Scientist: The target is a DUF4440 domain-containing protein from Rhodococcus: MSGLCTDIRGFERERYQAMQTGDVTALDQLLSEHLLYTHSHGGRDTKQDYLGALNRGEVSYETLSHTTDTHDAVADAVILTGTMAATVRRADGIRQVRSVTSSVWVKEDDEHWRLRIFHATSV

The starting antibody Fv, numbered sequentially along each chain, is: VH: EVQLVESGGGLVQPGGSLRLSCAASGFTFSDFYIHWVRQAPGKGLEWVAYIRERFDKISYADSVKGRFTISADTSKNTAYLQMNSLRAEDTAVYYCARSVGFSSDEDFYWGQGTLVTVSS VL: DIQMTQSPSSLSASVGDRVTITCRASQSIGNNLAWYQQKPGKAPKLLIYSASSLASGVPSRFSGSRSGTDFTLTISSLQPEDFATYYCQQADKKTGILTFGQGTKVEIK

Backbone model:
Amino acid sequence: MSGLCTDIRGFERERYQAMQTGDVTALDQLLSEHLLYTHSHGGRDTKQDYLGALNRGEVSYETLSHTTDTHDAVADAVILTGTMAATVRRADGIRQVRSVTSSVWVKEDDEHWRLRIFHATSV
Amino acid sequence: EVQLVESGGGLVQPGGSLRLSCAASGFTFSDFYIHWVRQAPGKGLEWVAYIRERFDKISYADSVKGRFTISADTSKNTAYLQMNSLRAEDTAVYYCARSVGFSSDEDFYWGQGTLVTVSS
Amino acid sequence: DIQMTQSPSSLSASVGDRVTITCRASQSIGNNLAWYQQKPGKAPKLLIYSASSLASGVPSRFSGSRSGTDFTLTISSLQPEDFATYYCQQADKKTGILTFGQGTKVEIK
Repeated sequence: MSGLCTDIRGFERERYQAMQTGDVTALDQLLSEHLLYTHSHGGRDTKQDYLGALNRGEVSYETLSHTTDTHDAVADAVILTGTMAATVRRADGIRQVRSVTSSVWVKEDDEHWRLRIFHATSV
Repeated sequence: EVQLVESGGGLVQPGGSLRLSCAASGFTFSDFYIHWVRQAPGKGLEWVAYIRERFDKISYADSVKGRFTISADTSKNTAYLQMNSLRAEDTAVYYCARSVGFSSDEDFYWGQGTLVTVSS
Repeated sequence: DIQMTQSPSSLSASVGDRVTITCRASQSIGNNLAWYQQKPGKAPKLLIYSASSLASGVPSRFSGSRSGTDFTLTISSLQPEDFATYYCQQADKKTGILTFGQGTKVEIK
């Protein structure tokens, strides 16, 4: 298994763990300032929108499981595909999420890898 | 290839000090958790400390808090363990190891170890 | 803190034997458990990660399983190179603090 792709799969796993524990500080380090996060129901968040909602307790993950099924390294990007299943607590109720996912991690100018694009599609 | 090479071990008297180095190659160490794990002669493995410099995260085992300091020099791709007020029970082989996160989904990459002997 | 209770502390076995080693976690850790093999004078070598996943290059005679907080490493047919000490290891998902079992020494009978 390639060292870079192993590392990026690890960062993806760390991101999911930080989502489940509400660790906004870890997410701030893993997410690009240019992040576009597309939820499985079509809603889109910037990094600030997403972290703000978590930090204020407006969204929390009661359960969360995921897989990373494929990876591909292209130039300064690594593309991961996988799945996500979660029980999401929101102000308007609990939602069950099941989706296929795509994640694009990029190496930024400071040489650190960050999530630039996340896209979930309901299944 | 990911490599970790420990150095700086040796014989020291109780109350003395020693600085260990963990030189990394094949990766930018500041992006990862770098652990120190020790093993006393004939005994099991004991976690000592970790640093993830990028996240400003440092943690120590209770047995070494206040005596050991973990640090890093990013220009040398090297982590350090400063060991002060050494005791006989600190005698061990000290390994450095790398992890991406806290999940067991990834391997720890281990160095070869360096021996620290604390003896009167 | 999460404690790992590993048993037995040692065992004697012959080439070809089936060997079973267990670890019990003091609280739920999900599948976040690894098994390591260590030979004298060497660093630990990963055998199993995520409780049951075989690490790259590790022979298929090694397997891991989980039932609740009880984890098992099995060597289906012991080989001469398998005489070593085995450790389980977990990391706290929130703090990153590592905890190892005390080890199981597998010796020639």

Colleague: These structures and binding effects are model predictions, so experiments might show otherwise.

Scientist: Is the VH F32D variant worth pursuing for binding?

Colleague: No, predicted binding is far worse. VH Phe32 rests against target Asp7 and Phe11, and the variant cannot be placed reliably. Aspartate probably sacrifices aromatic packing while bringing a repelling charge near Asp7.

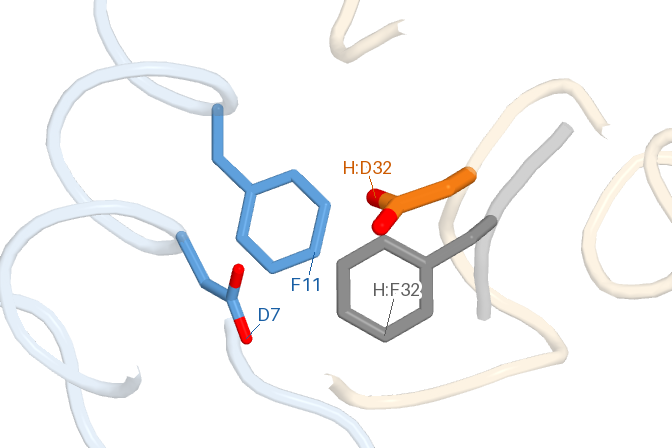
VH F32D, with the old side chain gray, the new one orange, and target Asp7 and Phe11 blue. These views use one predicted model apiece and draw its polar contacts as dashes; a bond that most other predictions lack is treated as absent in the text.

Scientist: True or false: VH F55Y would impair recognition.

Colleague: True, predicted recognition is impaired. VH Phe55 lies against target Gln29 and Leu30; with tyrosine, the binding arrangement is uncertain. The added hydroxyl may suit this partly nonpolar patch poorly.

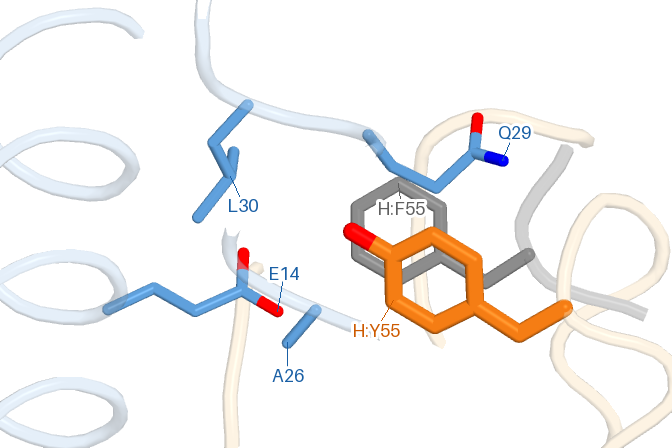
VH F55Y beside target Glu14, Ala26, Gln29 and Leu30.

Scientist: Is binding lower or higher after VH D31M and F55H?

Colleague: Far lower, in the prediction. VH Asp31 hydrogen-bonds to target His112, which methionine would struggle to do, and histidine makes VH position 55 more polar. No dependable complex emerges, and either mutation could be responsible.

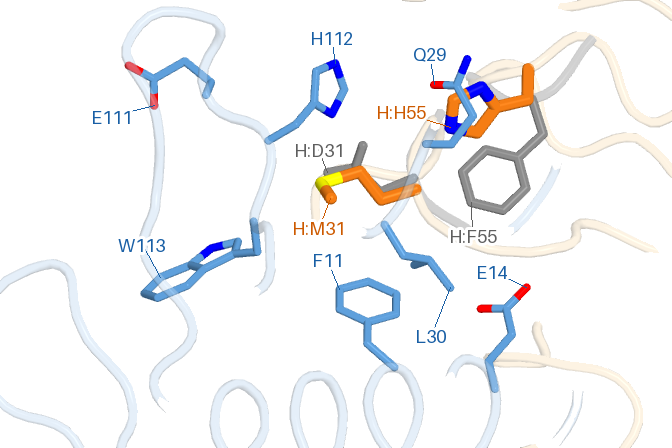
VH D31M and F55H overlaid on the earlier pose, near target Gln29, Leu30 and His112.

Scientist: How does VH F102G affect the thermodynamic favourability of binding?

Colleague: It is predicted to go up, making this the current lead. Neither residue keeps a stable hold on the target, so contacts don't explain the gain. Glycine might let CDR-H3 settle more easily.

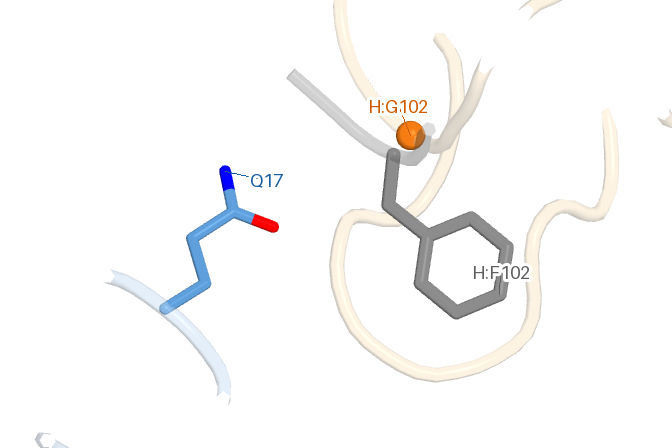
VH F102G near target Gln17.

Scientist: Is adding VH D31R worth pursuing?

Colleague: No, modelled binding is far worse, with no trustworthy placement. In the current lead, VH Asp31 touches target Phe11 and hydrogen-bonds to His112. Arginine's length and opposite charge may both be unwelcome there.

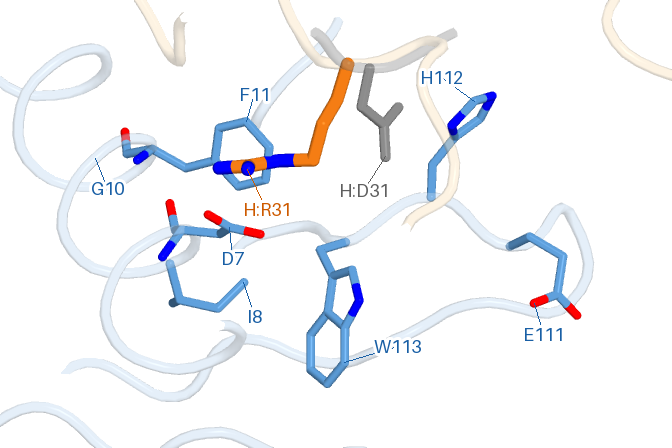
VH D31R overlaid on the earlier pose, near target Phe11, Glu111 and His112.

Scientist: True or false: VH R98N, V100M and Y109R together would impair recognition.

Colleague: True, severely, according to the prediction. VH Arg98 forms a salt bridge with target Asp7, VH Val100 fits against target Gly10, Phe11 and Glu14, and VH Tyr109 grazes target Gly3. The variant's geometry is unresolved, but losing the charge pair or crowding the helix could hurt.

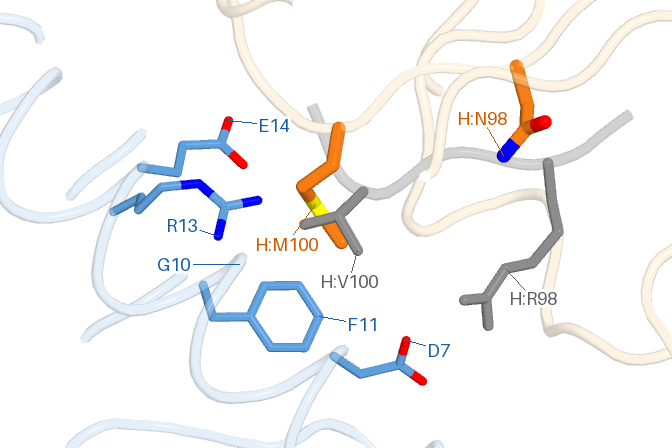
VH V100M and R98N beside target Asp7, Gly10, Phe11 and Glu14.

Scientist: Is binding lower or higher after VH F55I and S103T?

Colleague: Lower, as computed. VH Ile55 keeps target Ala26 and Gln29 but loses Leu30, and VL Lys93 leaves target Gln17. New hydrogen bonds, including VH Thr103 to target Arg13, and a salt bridge from VH Lys57 to target Asp23 apparently don't compensate.

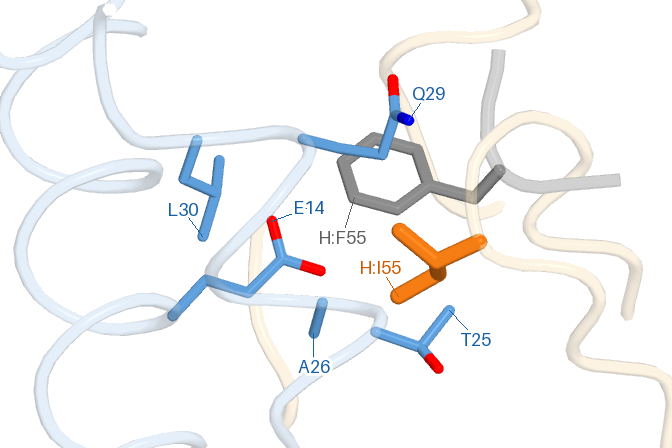
VH F55I beside target Ala26, Gln29 and Leu30.

Scientist: How do VH R52W, R54N and G101N affect the favourability of binding?

Colleague: It drops sharply in the model. VH Arg52 pairs with target Glu14, which VH Gly101 only brushes, and VH Arg54 hydrogen-bonds to the backbone of target Gln29. Removing both arginines plausibly costs these anchors, though the variant has no reliable pose.

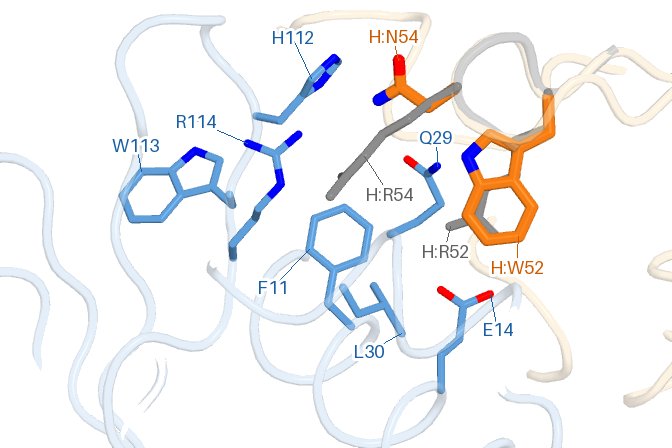
VH R54N and R52W overlaid on the earlier pose, near target Glu14, Gln29 and His112.

Scientist: Is the variant with VH F29L, D31S and S103L worth pursuing?

Colleague: No, it is expected to bind far worse. VH Ser31 keeps the hydrogen bond to target His112 but loses Phe11, and the salt bridge between VH Asp107 and target Arg13 disappears. VH Leu103 only skims target Gln17, and VH position 29 has no lasting contact either way. No single mutation can be blamed.

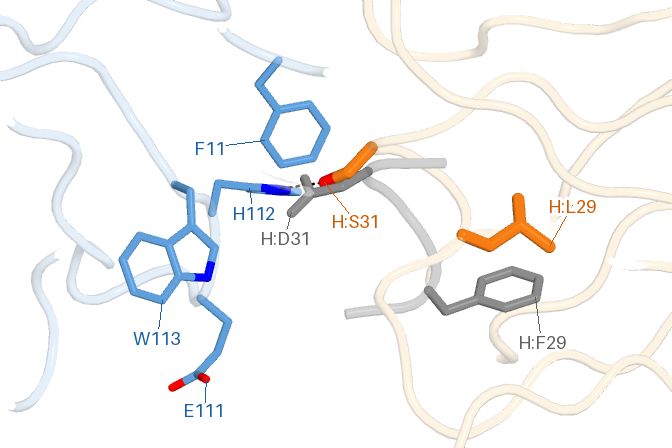
VH D31S and F29L with target Phe11 and His112.

Scientist: True or false: VH Y33W with F55Y would impair recognition.

Colleague: True, predicted recognition suffers greatly. Both new residues hydrogen-bond to target Glu14, yet VH position 55 loses target Leu30, and VL Lys93 loses target Gln17. Extra hydrogen bonds may not repay the cost of stripping water from polar groups.

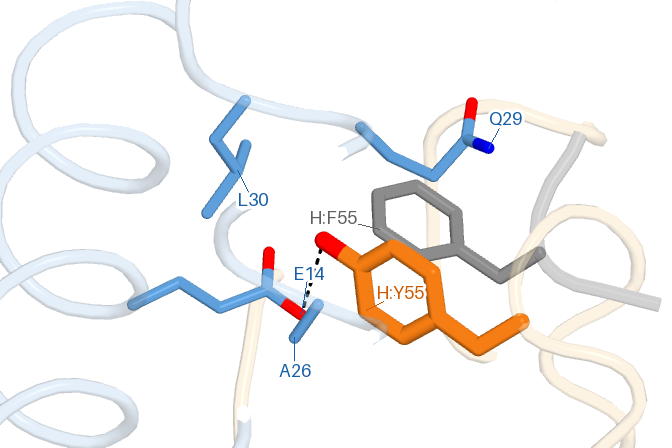
VH F55Y with target Glu14, Ala26, Gln29 and Leu30.

Scientist: Is binding lower or higher after VH F55L, G101F and F108M?

Colleague: Far higher, by prediction, and all three join the current lead. Where glycine hardly reached target Glu14, VH Phe101 lies across Arg13, Glu14 and Gln17, with a backbone hydrogen bond to Arg13. VH Leu55 meets target Glu14, Ala26 and Gln29, so losing Leu30 can be tolerated. VH position 108 has no stable contact before or after. The new ring covering the carbon stretches of polar side chains may help, but its contribution isn't isolated.

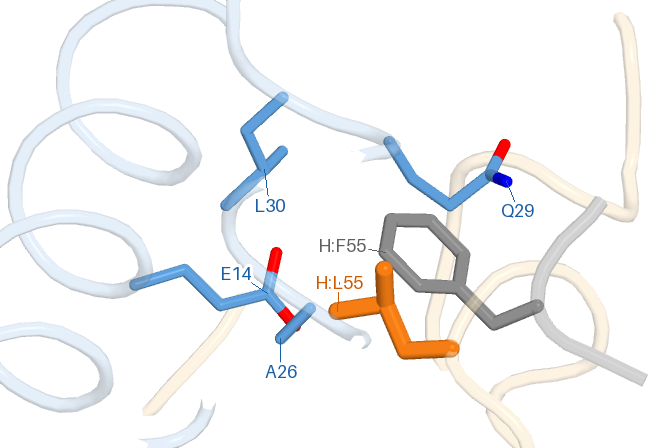
VH F55L beside target Glu14, Ala26, Gln29 and Leu30.

Scientist: How is thermodynamic favourability affected by VH V100Q and D105Y with VL K94L?

Colleague: Computed favourability falls steeply. VH Val100 now sits against target Asp7 and Gly10, VH Asp105 touches target Thr6, and VL Lys94 grazes target Gln17. A longer, polar glutamine may fit poorly so near the helix, but without a credible complex the cause stays open.

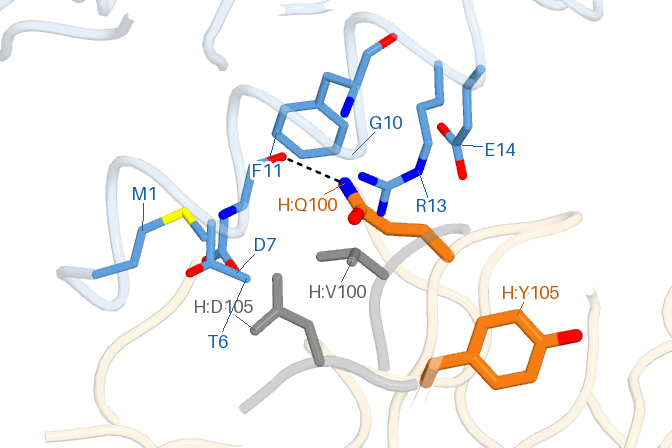
VH V100Q and D105Y near target Thr6, Asp7, Gly10 and Arg13.

Scientist: Is VH D31N worth pursuing for binding?

Colleague: No, predicted binding is far weaker. VH Asn31 contacts target Phe11 and His112, but hydrogen-bonds to the Glu111 backbone, while VH Ser30 takes over the bond to His112. VH Phe101 also loses its packing against target Arg13. Asparagine is nearly aspartate's size, which suggests the carboxylate itself matters.

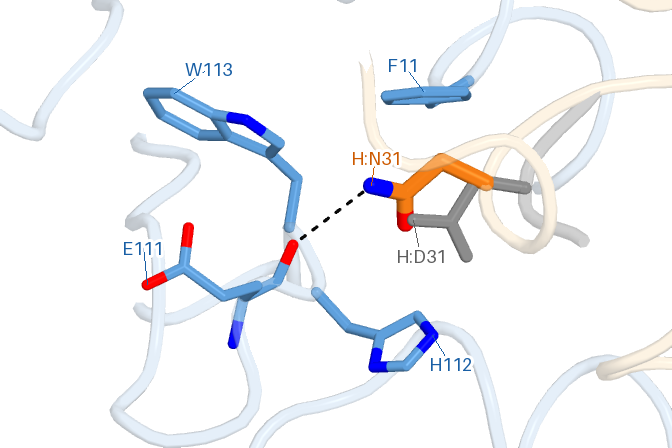
VH D31N beside target Phe11, Glu111 and His112.

Scientist: True or false: VH D31L would impair recognition.

Colleague: True, modelled recognition is much poorer, with no settled pose. Leucine's side chain cannot hydrogen-bond to target His112, again consistent with a preference for aspartate.

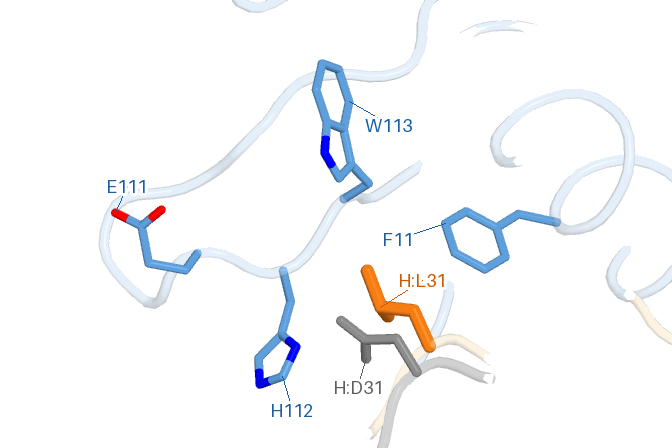
VH D31L overlaid on the earlier pose, near target Phe11 and His112.

Scientist: Is binding lower or higher after VH T28H, K57G and G102W?

Colleague: Much lower, the model predicts. VH Thr28 and Gly102 only brush target His112 and Arg13, respectively, whereas VH Lys57 forms a salt bridge with target Asp23. Losing that bridge or restoring bulk at VH position 102 could hurt, though the variant's placement is uncertain.

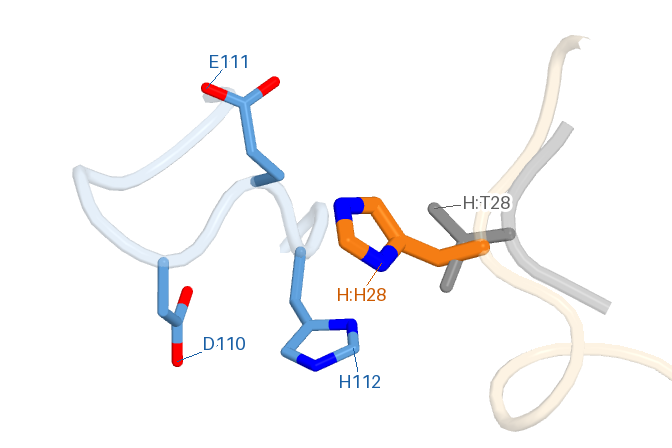
VH T28H near target Asp110, Glu111 and His112.

Scientist: What happens to the favourability of binding with VH Y33R and L55P plus VL K94R?

Colleague: It is predicted to go far down. VH Tyr33 hydrogen-bonds to target Glu14, VH Leu55 bridges Glu14 and the target's Ala26 helix, and VL Lys94 scarcely reaches target Gln17. No convincing pose remains; proline might distort CDR-H2, or arginine might disturb the fit around Glu14.

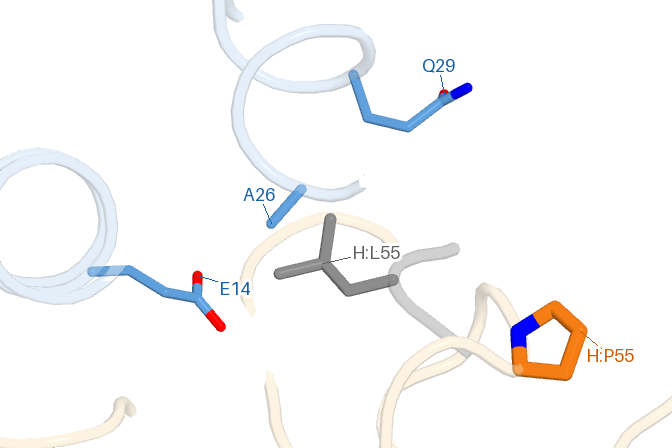
VH L55P overlaid on the earlier pose, near target Glu14, Ala26 and Gln29.

Scientist: Is VH F29L with D56S worth pursuing?

Colleague: Yes, predicted binding improves, and it becomes the current lead. Neither position consistently touches the target before or after, and VH Arg54 loses its packing against target Gln29, so contacts don't explain the gain. An effect on loop shape is possible.

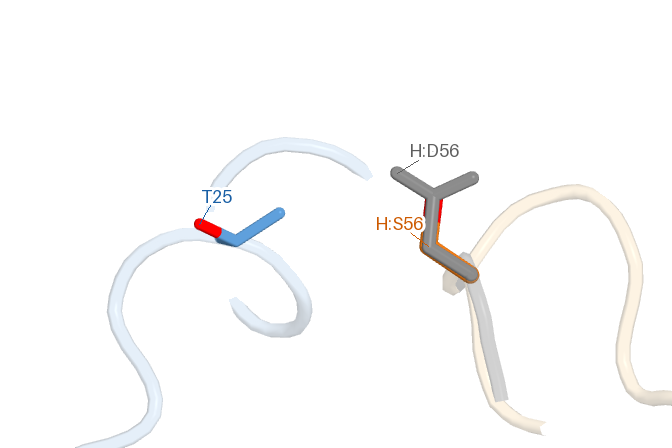
VH D56S near target Thr25.

Scientist: Which design is best overall?

Colleague: This one, carrying VH F29L, F55L, D56S, G101F, F102G and F108M. It has a confidently modelled interface and is predicted to bind far better than the start: VH: EVQLVESGGGLVQPGGSLRLSCAASGFTLSDFYIHWVRQAPGKGLEWVAYIRERLSKISYADSVKGRFTISADTSKNTAYLQMNSLRAEDTAVYYCARSVFGSSDEDMYWGQGTLVTVSS VL: DIQMTQSPSSLSASVGDRVTITCRASQSIGNNLAWYQQKPGKAPKLLIYSASSLASGVPSRFSGSRSGTDFTLTISSLQPEDFATYYCQQADKKTGILTFGQGTKVEIK

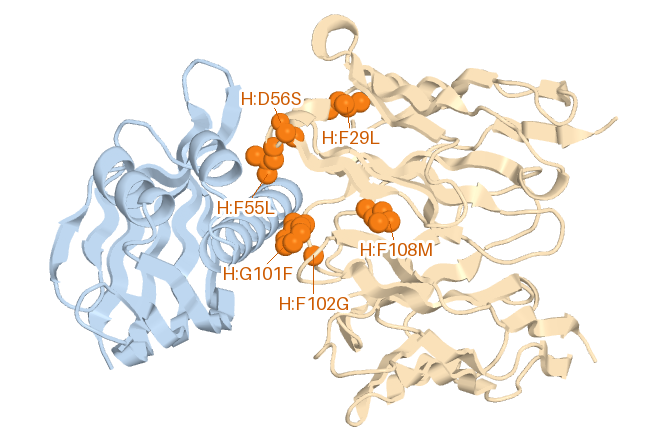
The final complex, with the target pale blue, the binder pale orange, and side chains that differ from the start as orange spheres.

Scientist: What does this target want from a binder?

Colleague: The predictions favour a VH-dominated interface with matched charges: VH Arg98 to target Asp7, VH Arg52 to target Glu14, VH Lys57 to target Asp23, and VH Asp105 to target Arg13. VH Tyr33 adds a hydrogen bond to target Glu14, and VH Arg54 to target Gln29 and His112. Hydrophobic VH Leu55, Val100 and Phe101 cover the helices. These roles rest on contacts and combined mutations.

Single mutations give the clearest predicted preferences: aspartate at VH 31 facing target His112, phenylalanine over aspartate at VH 32 against target Asp7 and Phe11, and glycine over phenylalanine at VH 102. The predictions argue against replacing VH Asp31, even with asparagine, against polar rings at VH 55, and against assuming that an extra hydrogen bond means tighter binding.